Side-chain changes in a minibinder designed against MsrB

The target is a bacterial peptide methionine sulfoxide reductase, MsrB, with the sequence: MSASHDEAAQGTYGVEKTDEEWRRELSPEQYSVLREAGTERPWTGELLDEGRAGLYTCAACGAELFKSGTKFDSGCGWPSFYESIRPEAVQLLEDDSLGMVRTEVRCANCGSHLGHVFPDGFGTPTGDRYCMNSISLNFAPEA

The starting design is a minibinder of 63 residues, with the sequence: MKIVEIIEKKDGKKYYINYDPDERKYVGSYLEDKDGDVWEASLNKSAEEIEEMIKQGAEVIER

The predicted pose of the binder on its target:
């Protein structure tokens, strides 16, 4: 399925590569999520239970996306954050590809799919739950 | 946190409702479509609704 609702949007990113270049650099599993907007199965991601202090970066381009201090245990089966590291680190887009309206979260630097954000982060400072695919992120522990 | 998943089958899809029974709190959801692909969702159920689903015999998985 092609990117449906924002094909007319400005598509200029700080990192732009062809599909062929992305396929060479990313594993098939990474490509499926980061470039084709797939979703990793819940409860399987390596970063789900990651609790160390540190920084979460885009697995495709290395851009800084989330700090560990905004990560919380949502109980939903994916790594969850209540706030991106900076507002401009992520791009938010409407996604109605399943007959429901969700808000897609992309890396603002390369346009890779990260997951979705929901307004059901009850008890967090922002009320938001950034529900991120673990395979879309790398983790750099604080030294 | 111990989570139970309650499964509702509707229109060829499986809806997974995640629930903390100790806090009596909905904590999230996702769906599995008829092709087996999984999609994050927010289905927002009250504790009363979830407990009624369980009383009616909904399938429950412990996580």
């Amino acid at each position: 399925m092609s990117a449906s609702h924002d094909e007319a949007a400005q598509g200029t990113y700080g990192v732009e590569k062809t599909d062929e270049e992305w396929r060479r650099e990313l594993s098939p599993e990474q490509y499926s999520v980061l470039r084709e907007a797939g979703t990793e199965r819940p409860w399987t991601g390596e970063l789900l239970d990651e609790g160390r202090a540190g920084l979460y970066t885009c697995a495709a381009c290395g851009a800084e996306l989330f700090k560990s201090g905004t990560k919380f245990d949502s109980g939903c089966g994916w790594p969850s954050f209540y706030e991106s590291i900076r507002p401009e680190a992520v791009q938010l887009l409407e996604d109605d590809s399943l007959g429901m309206v969700r808000t897609e979260v992309r890396c603002a630097n390369c346009g890779s799919h990260l997951g979705h954000v929901f307004p059901d982060g009850f008890g967090t400072p922002t009320g938001d739950r950034y529900c991120m695919n673990s395979i879309s992120l790398n983790f750099a522990p604080e030294a | 946190m111990k989570i139970v998943e309650i499964i509702e089958k509707k229109d060829g899809k499986k809806y997974y409702i995640n629930y903390d029974p100790d806090e009596r709190k909905y904590v999230g959801s996702y769906l599995e479509d008829k092709d087996g692909d999984v999609w994050e969702a927010s289905l927002n159920k009250s504790a009363e609704e979830i407990e009624e689903m369980i009383k009616q015999g909904a399938e429950v998985i412990e996580r």

The site on the target combines strand residues, among them Arg102, His116, Phe118, Arg129 and Cys131, with loops that carry Thr39, Arg41 to Trp43, Asp73 to Trp78, Leu98, Met100 and Asp120. The binder meets it mainly through its third and fourth strands. All structures and outcomes described here are computed predictions, and none is a laboratory measurement. Each design makes one change to the current lead, the best design so far, and is compared with it.

The first design changes Tyr30 to Val in the binder's third strand, where the tyrosine lies against Pro42 and Trp78 of the target. The change is predicted to make the binder less sticky toward MsrB. No reliable bound arrangement emerges, so the valine's contacts are unknown, but it is probably too short to cover the surface that the ring does.

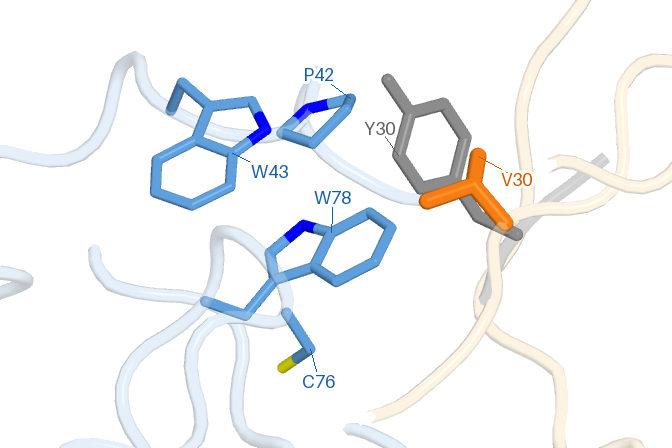
Tyr30 to Val, with the old side chain in gray, the new one in orange, and target residues Pro42, Trp43, Cys76 and Trp78 in blue. The close-ups each come from a single predicted structure, whose polar contacts are dashed; some don't hold up in repeat predictions, and the text doesn't count them.

Changing Tyr30 to Glu replaces the same ring beside the target's Pro42 and Trp78. When glutamate is introduced into the current lead, predicted binding is weakened. The binder's placement is again uncertain, and a carboxylate is likely a poor partner for these largely nonpolar rings.

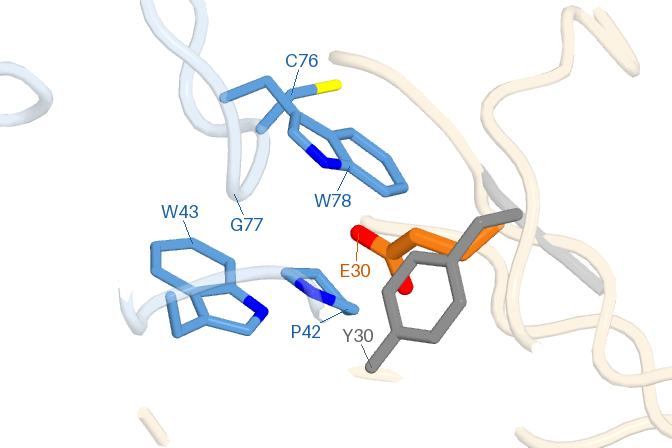
Tyr30 to Glu, near target residues Pro42, Trp43, Cys76, Gly77 and Trp78.

In the binder's first strand, Glu5 hydrogen bonds to the target's Trp43. In silico, changing Glu5 to Ile should lower affinity. The complex cannot be modelled with confidence, perhaps because a hydrocarbon side chain has no way to keep that hydrogen bond.

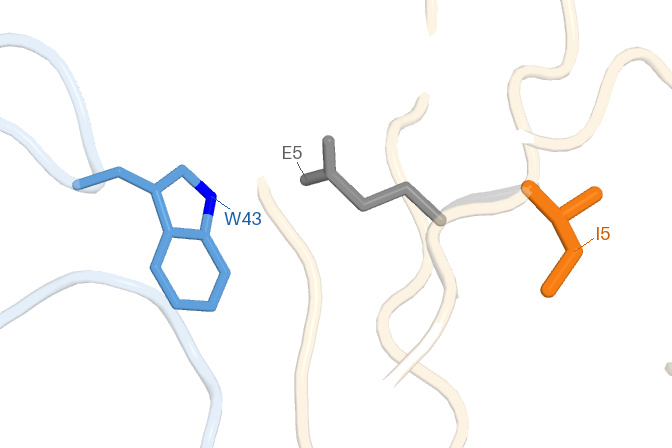
Glu5 to Ile, with the variant laid onto the earlier design's pose beside target residue Trp43.

Ile3, in a loop near the binder's amino terminus, only grazes Gly75 of the target. If Ile3 to Tyr is tested, it is expected to come out behind the current lead. This design has no well-defined position on the target. So slight an original contact explains little, although the larger ring may be hard to accommodate.

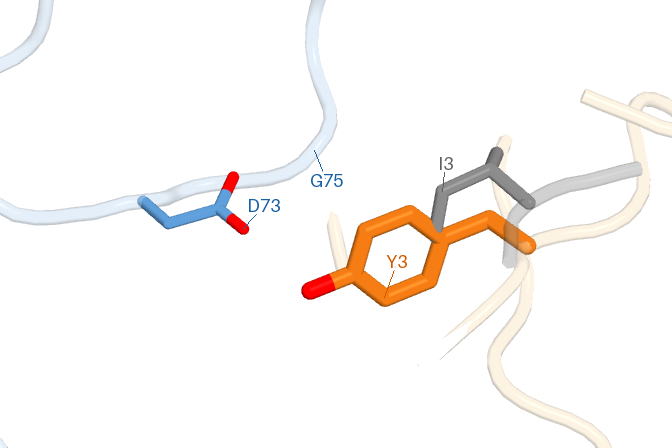
Ile3 to Tyr, near target residues Asp73 and Gly75.

The binder's terminal residue, Arg63, rests against the target's Trp43. In the Arg63 to Tyr variant, predicted recognition of the target is poorer than in the current lead, and the binding geometry is unresolved. Arginine may offer the indole a favorable contact with its positive charge, which a neutral ring cannot supply.

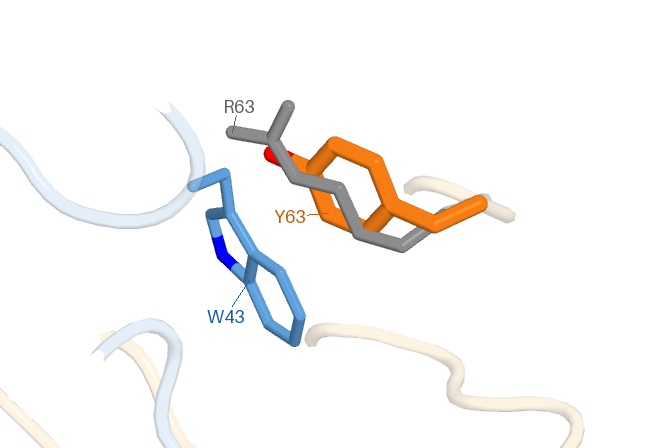
Arg63 to Tyr, beside target residue Trp43.

The next design changes Glu40 to Tyr in the binder's fourth strand. The glutamate sits in a pocket formed by the target's Thr39, Trp78, Phe118 and Cys131. It hydrogen bonds to Thr39 and His116, and holds Arg102 through both a salt bridge and a backbone hydrogen bond. The computed effect is to lower affinity. No dependable complex results, plausibly because the rigid ring fits the pocket badly while also giving up the charge pair.

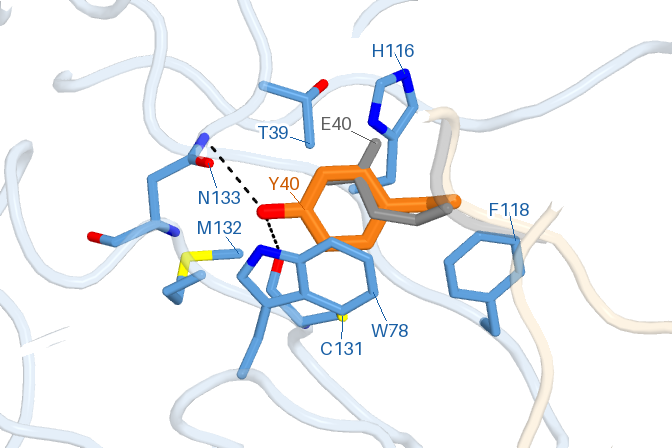
Glu40 to Tyr, among target residues including Thr39, Trp78, His116, Phe118 and Cys131.

One position earlier, the binder's Trp39 contacts Leu98 of the target. Changing Trp39 to Tyr renders the modelled binder stickier toward MsrB. Tyrosine lies against the same leucine, so the contacts do not explain the gain. This design replaces the starting sequence as the current lead.

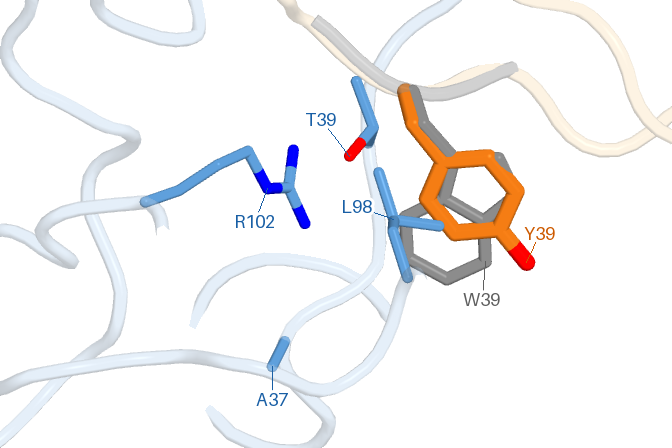
Trp39 to Tyr, with target residues Ala37, Thr39, Leu98 and Arg102.

In this lead, the binder's Ile3 leans on the target's Trp43. When Ile3 to Met is introduced, computed binding is weakened. Methionine merely brushes the target's Gly75, and the binder's Asn18 loses its hydrogen bond to the backbone of target Cys76. Taken with the tyrosine result, this suggests that the compact, branched isoleucine suits the position better than longer side chains.

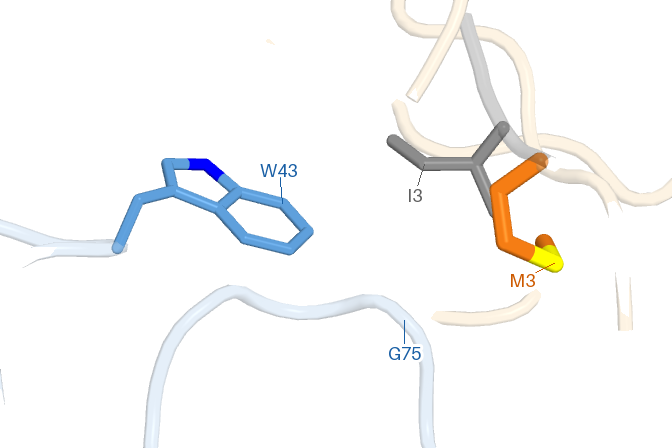
Ile3 to Met, near target residues Trp43 and Gly75.

Asn44, in a binder loop beyond the fourth strand, touches Phe122 of the target. In silico, Asn44 to Asp should not appreciably alter affinity. The aspartate makes no persistent contact, which suggests that the contact with Phe122 contributes little. The lead keeps asparagine.

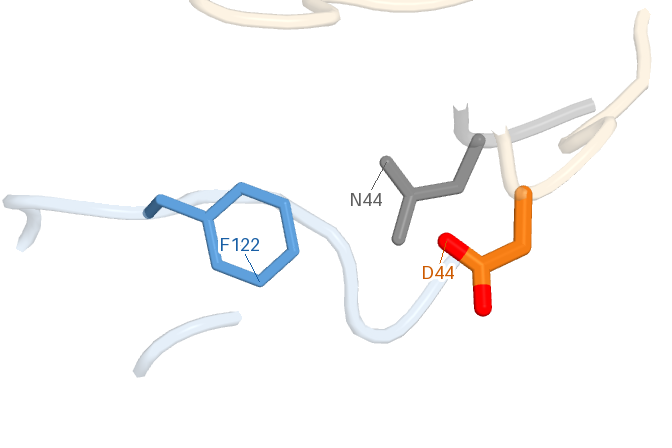
Asn44 to Asp, beside target residue Phe122.

Arg63 to Leu returns to the binder residue that lies on the target's Trp43. If tested, this design is expected to fall behind the current lead. Leucine still reaches Trp43, but that tryptophan loses its packing with the binder's Ile3 and its hydrogen bond with Glu5. Arginine may therefore help organize this group of contacts in a way that neither leucine nor tyrosine does.

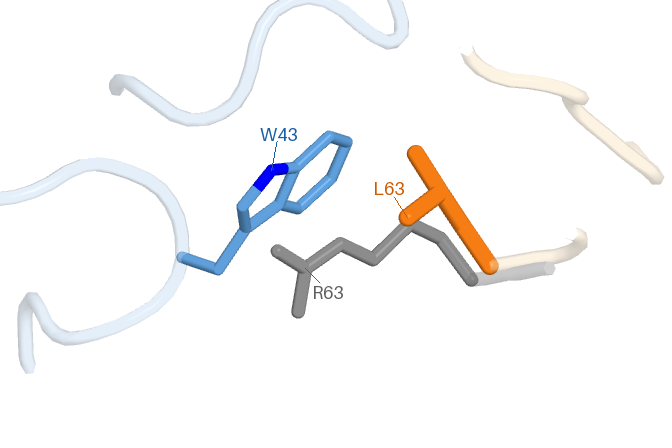
Arg63 to Leu, beside target residue Trp43.

Val27, in the binder's third strand, sits against Gly75 of the target. In the Val27 to Ala variant, predicted recognition is improved over the current lead. Alanine keeps the Gly75 contact and gains a hydrogen bond between its own backbone and that of target Cys76. The smaller side chain probably lets the two main chains draw closer. Ala27 is carried forward with Tyr39.

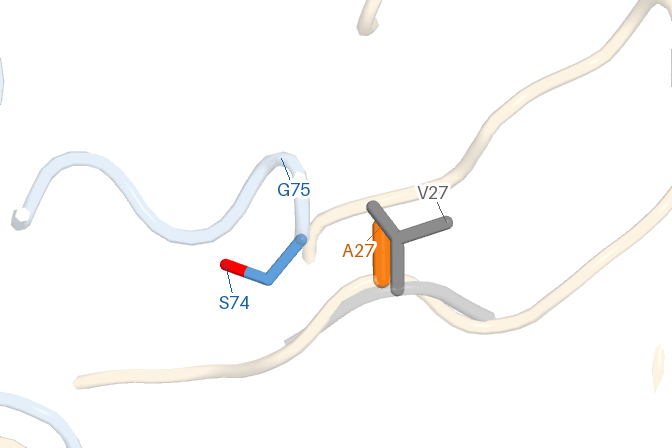
Val27 to Ala, near target residues Ser74 and Gly75.

Glu40 to Met replaces the binder's pocket glutamate, which still hydrogen bonds to the target's Thr39 and His116 and pairs with Arg102. The computed effect is a large rise in affinity. Methionine gives up those side-chain bonds, keeps the backbone hydrogen bond to Arg102, and nestles among Thr39, Trp78, Gly115, Phe118, Cys131 and Asn133. Elsewhere, binder Tyr26 gains a hydrogen bond to target Asp120, and binder Glu32 a salt bridge with target Arg41.

A flexible, nonpolar side chain probably avoids the cost of burying a charge while adapting to the pocket as tyrosine cannot. Such a preference is reasonable for an enzyme that repairs oxidized methionine. Met40 joins the lead.

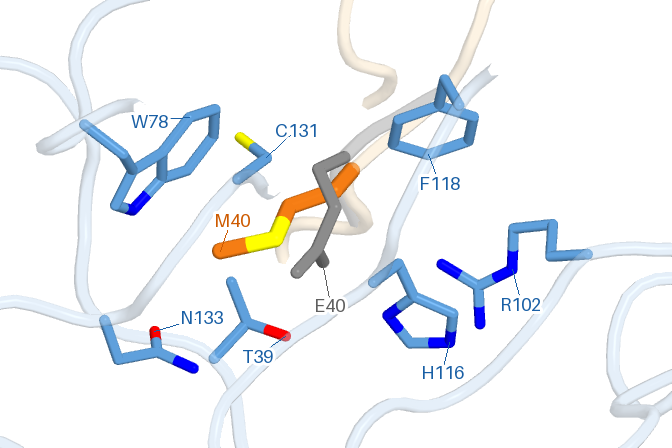
Glu40 to Met, among target residues Thr39, Trp78, Arg102, His116, Phe118, Cys131 and Asn133.

The adjacent binder residue, Ala41, makes a backbone hydrogen bond to the target's Arg129. Changing Ala41 to Ile is predicted to make the binder stickier. Isoleucine meets the target's Met100, and this nonpolar contact apparently outweighs several losses: the Arg129 bond, the hydrogen bond from binder Tyr26 to Asp120, and the contact of binder Met40 with Gly115. Ile41 is carried forward.

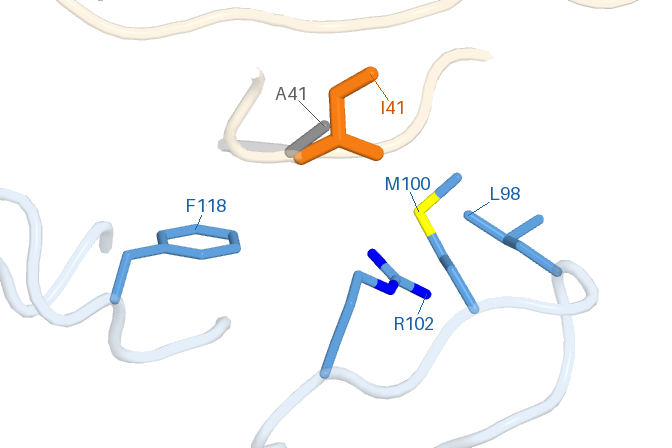
Ala41 to Ile, with target residues Leu98, Met100, Arg102 and Phe118.

The binder's Tyr30 still covers Pro42 and Trp78 of the target. When Tyr30 to Trp is introduced into the current lead, predicted binding is essentially unchanged. Tryptophan covers the same pair, suggesting that either aromatic side chain supplies what valine and glutamate lack. Nearby, binder Val38 exchanges Pro42 for the target's Thr39 and Arg41, and binder Gly36 loses its backbone hydrogen bond to Arg41. Tyrosine is retained.

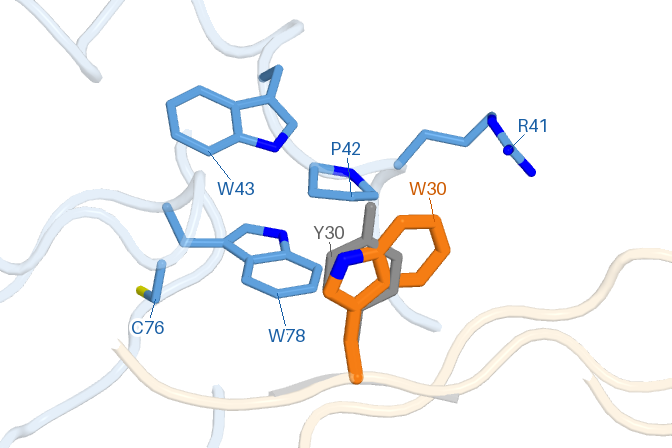
Tyr30 to Trp, near target residues Arg41, Pro42, Trp43, Cys76 and Trp78.

Glu32, in the binder's third strand, forms a salt bridge with the target's Arg41. In silico, Glu32 to Lys should leave affinity about where it is. Lysine finds no lasting partner on the target, while binder Val38 gains contact with target Thr39. The salt bridge may be worth little, or the added packing may offset its loss. The change is not kept.

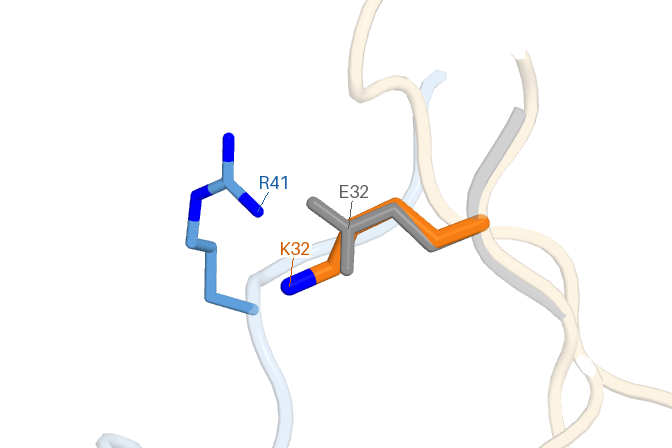
Glu32 to Lys, beside target residue Arg41.

Glu32 to Ser replaces the same partner of target Arg41 with a small, neutral residue. If tested, it is expected to come out level with the current lead. Serine also makes no consistent contact, and here no compensating one appears, so the simpler inference from both designs is that the salt bridge is dispensable. The lead keeps glutamate.

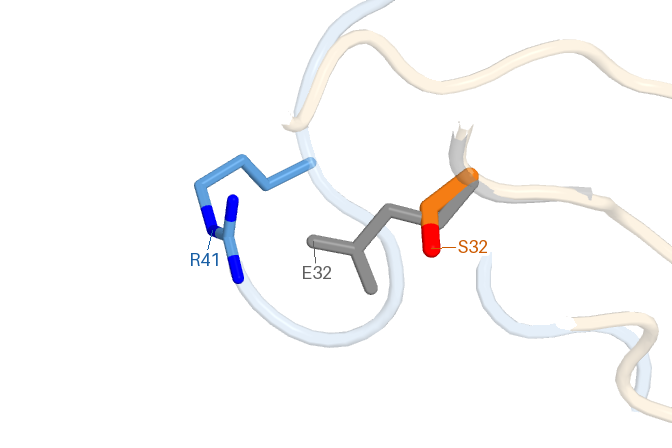
Glu32 to Ser, beside target residue Arg41.

The best design overall combines Val27 to Ala, Trp39 to Tyr, Glu40 to Met and Ala41 to Ile. Its interface is modelled with confidence, and it is predicted to bind far better than the starting design. Its sequence is: MKIVEIIEKKDGKKYYINYDPDERKYAGSYLEDKDGDVYMISLNKSAEEIEEMIKQGAEVIER

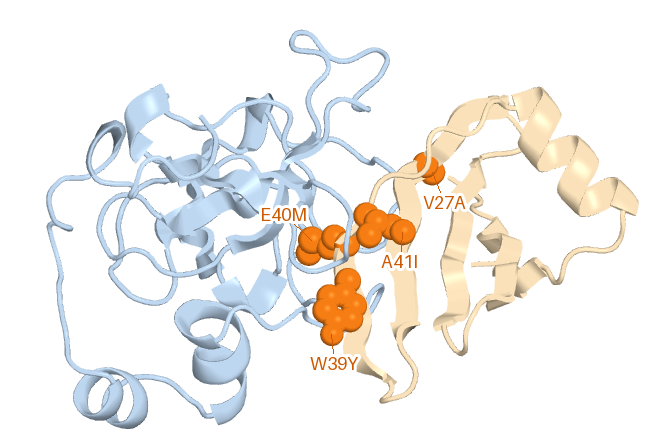
The whole final complex, with the target in pale blue, the binder in pale orange, and the side chains that differ from the start as orange spheres.

The predictions favor a binder whose third and fourth strands bring well-fitted, largely nonpolar side chains to this site. The largest gain comes from methionine at position 40, in the pocket lined by the target's Trp78, Phe118 and Cys131, where glutamate does less well and tyrosine also fares poorly. On either side, they favor tyrosine over tryptophan at position 39, against Leu98, and isoleucine over alanine at position 41, against Met100. Position 27 does better with a small side chain, apparently so that its backbone can reach the target's Cys76. Position 30 calls for an aromatic ring over Pro42 and Trp78, and valine or glutamate should be avoided there.

Around the target's Trp43, the predictions favor keeping the binder's branched Ile3, hydrogen-bonding Glu5 and positively charged Arg63, since every replacement tried at these positions lowers computed binding. Added hydrophobicity is thus no general remedy. Positions 32 and 44 tolerate the changes tried even though their contacts disappear, so a contact seen in a model need not be one that carries the interface.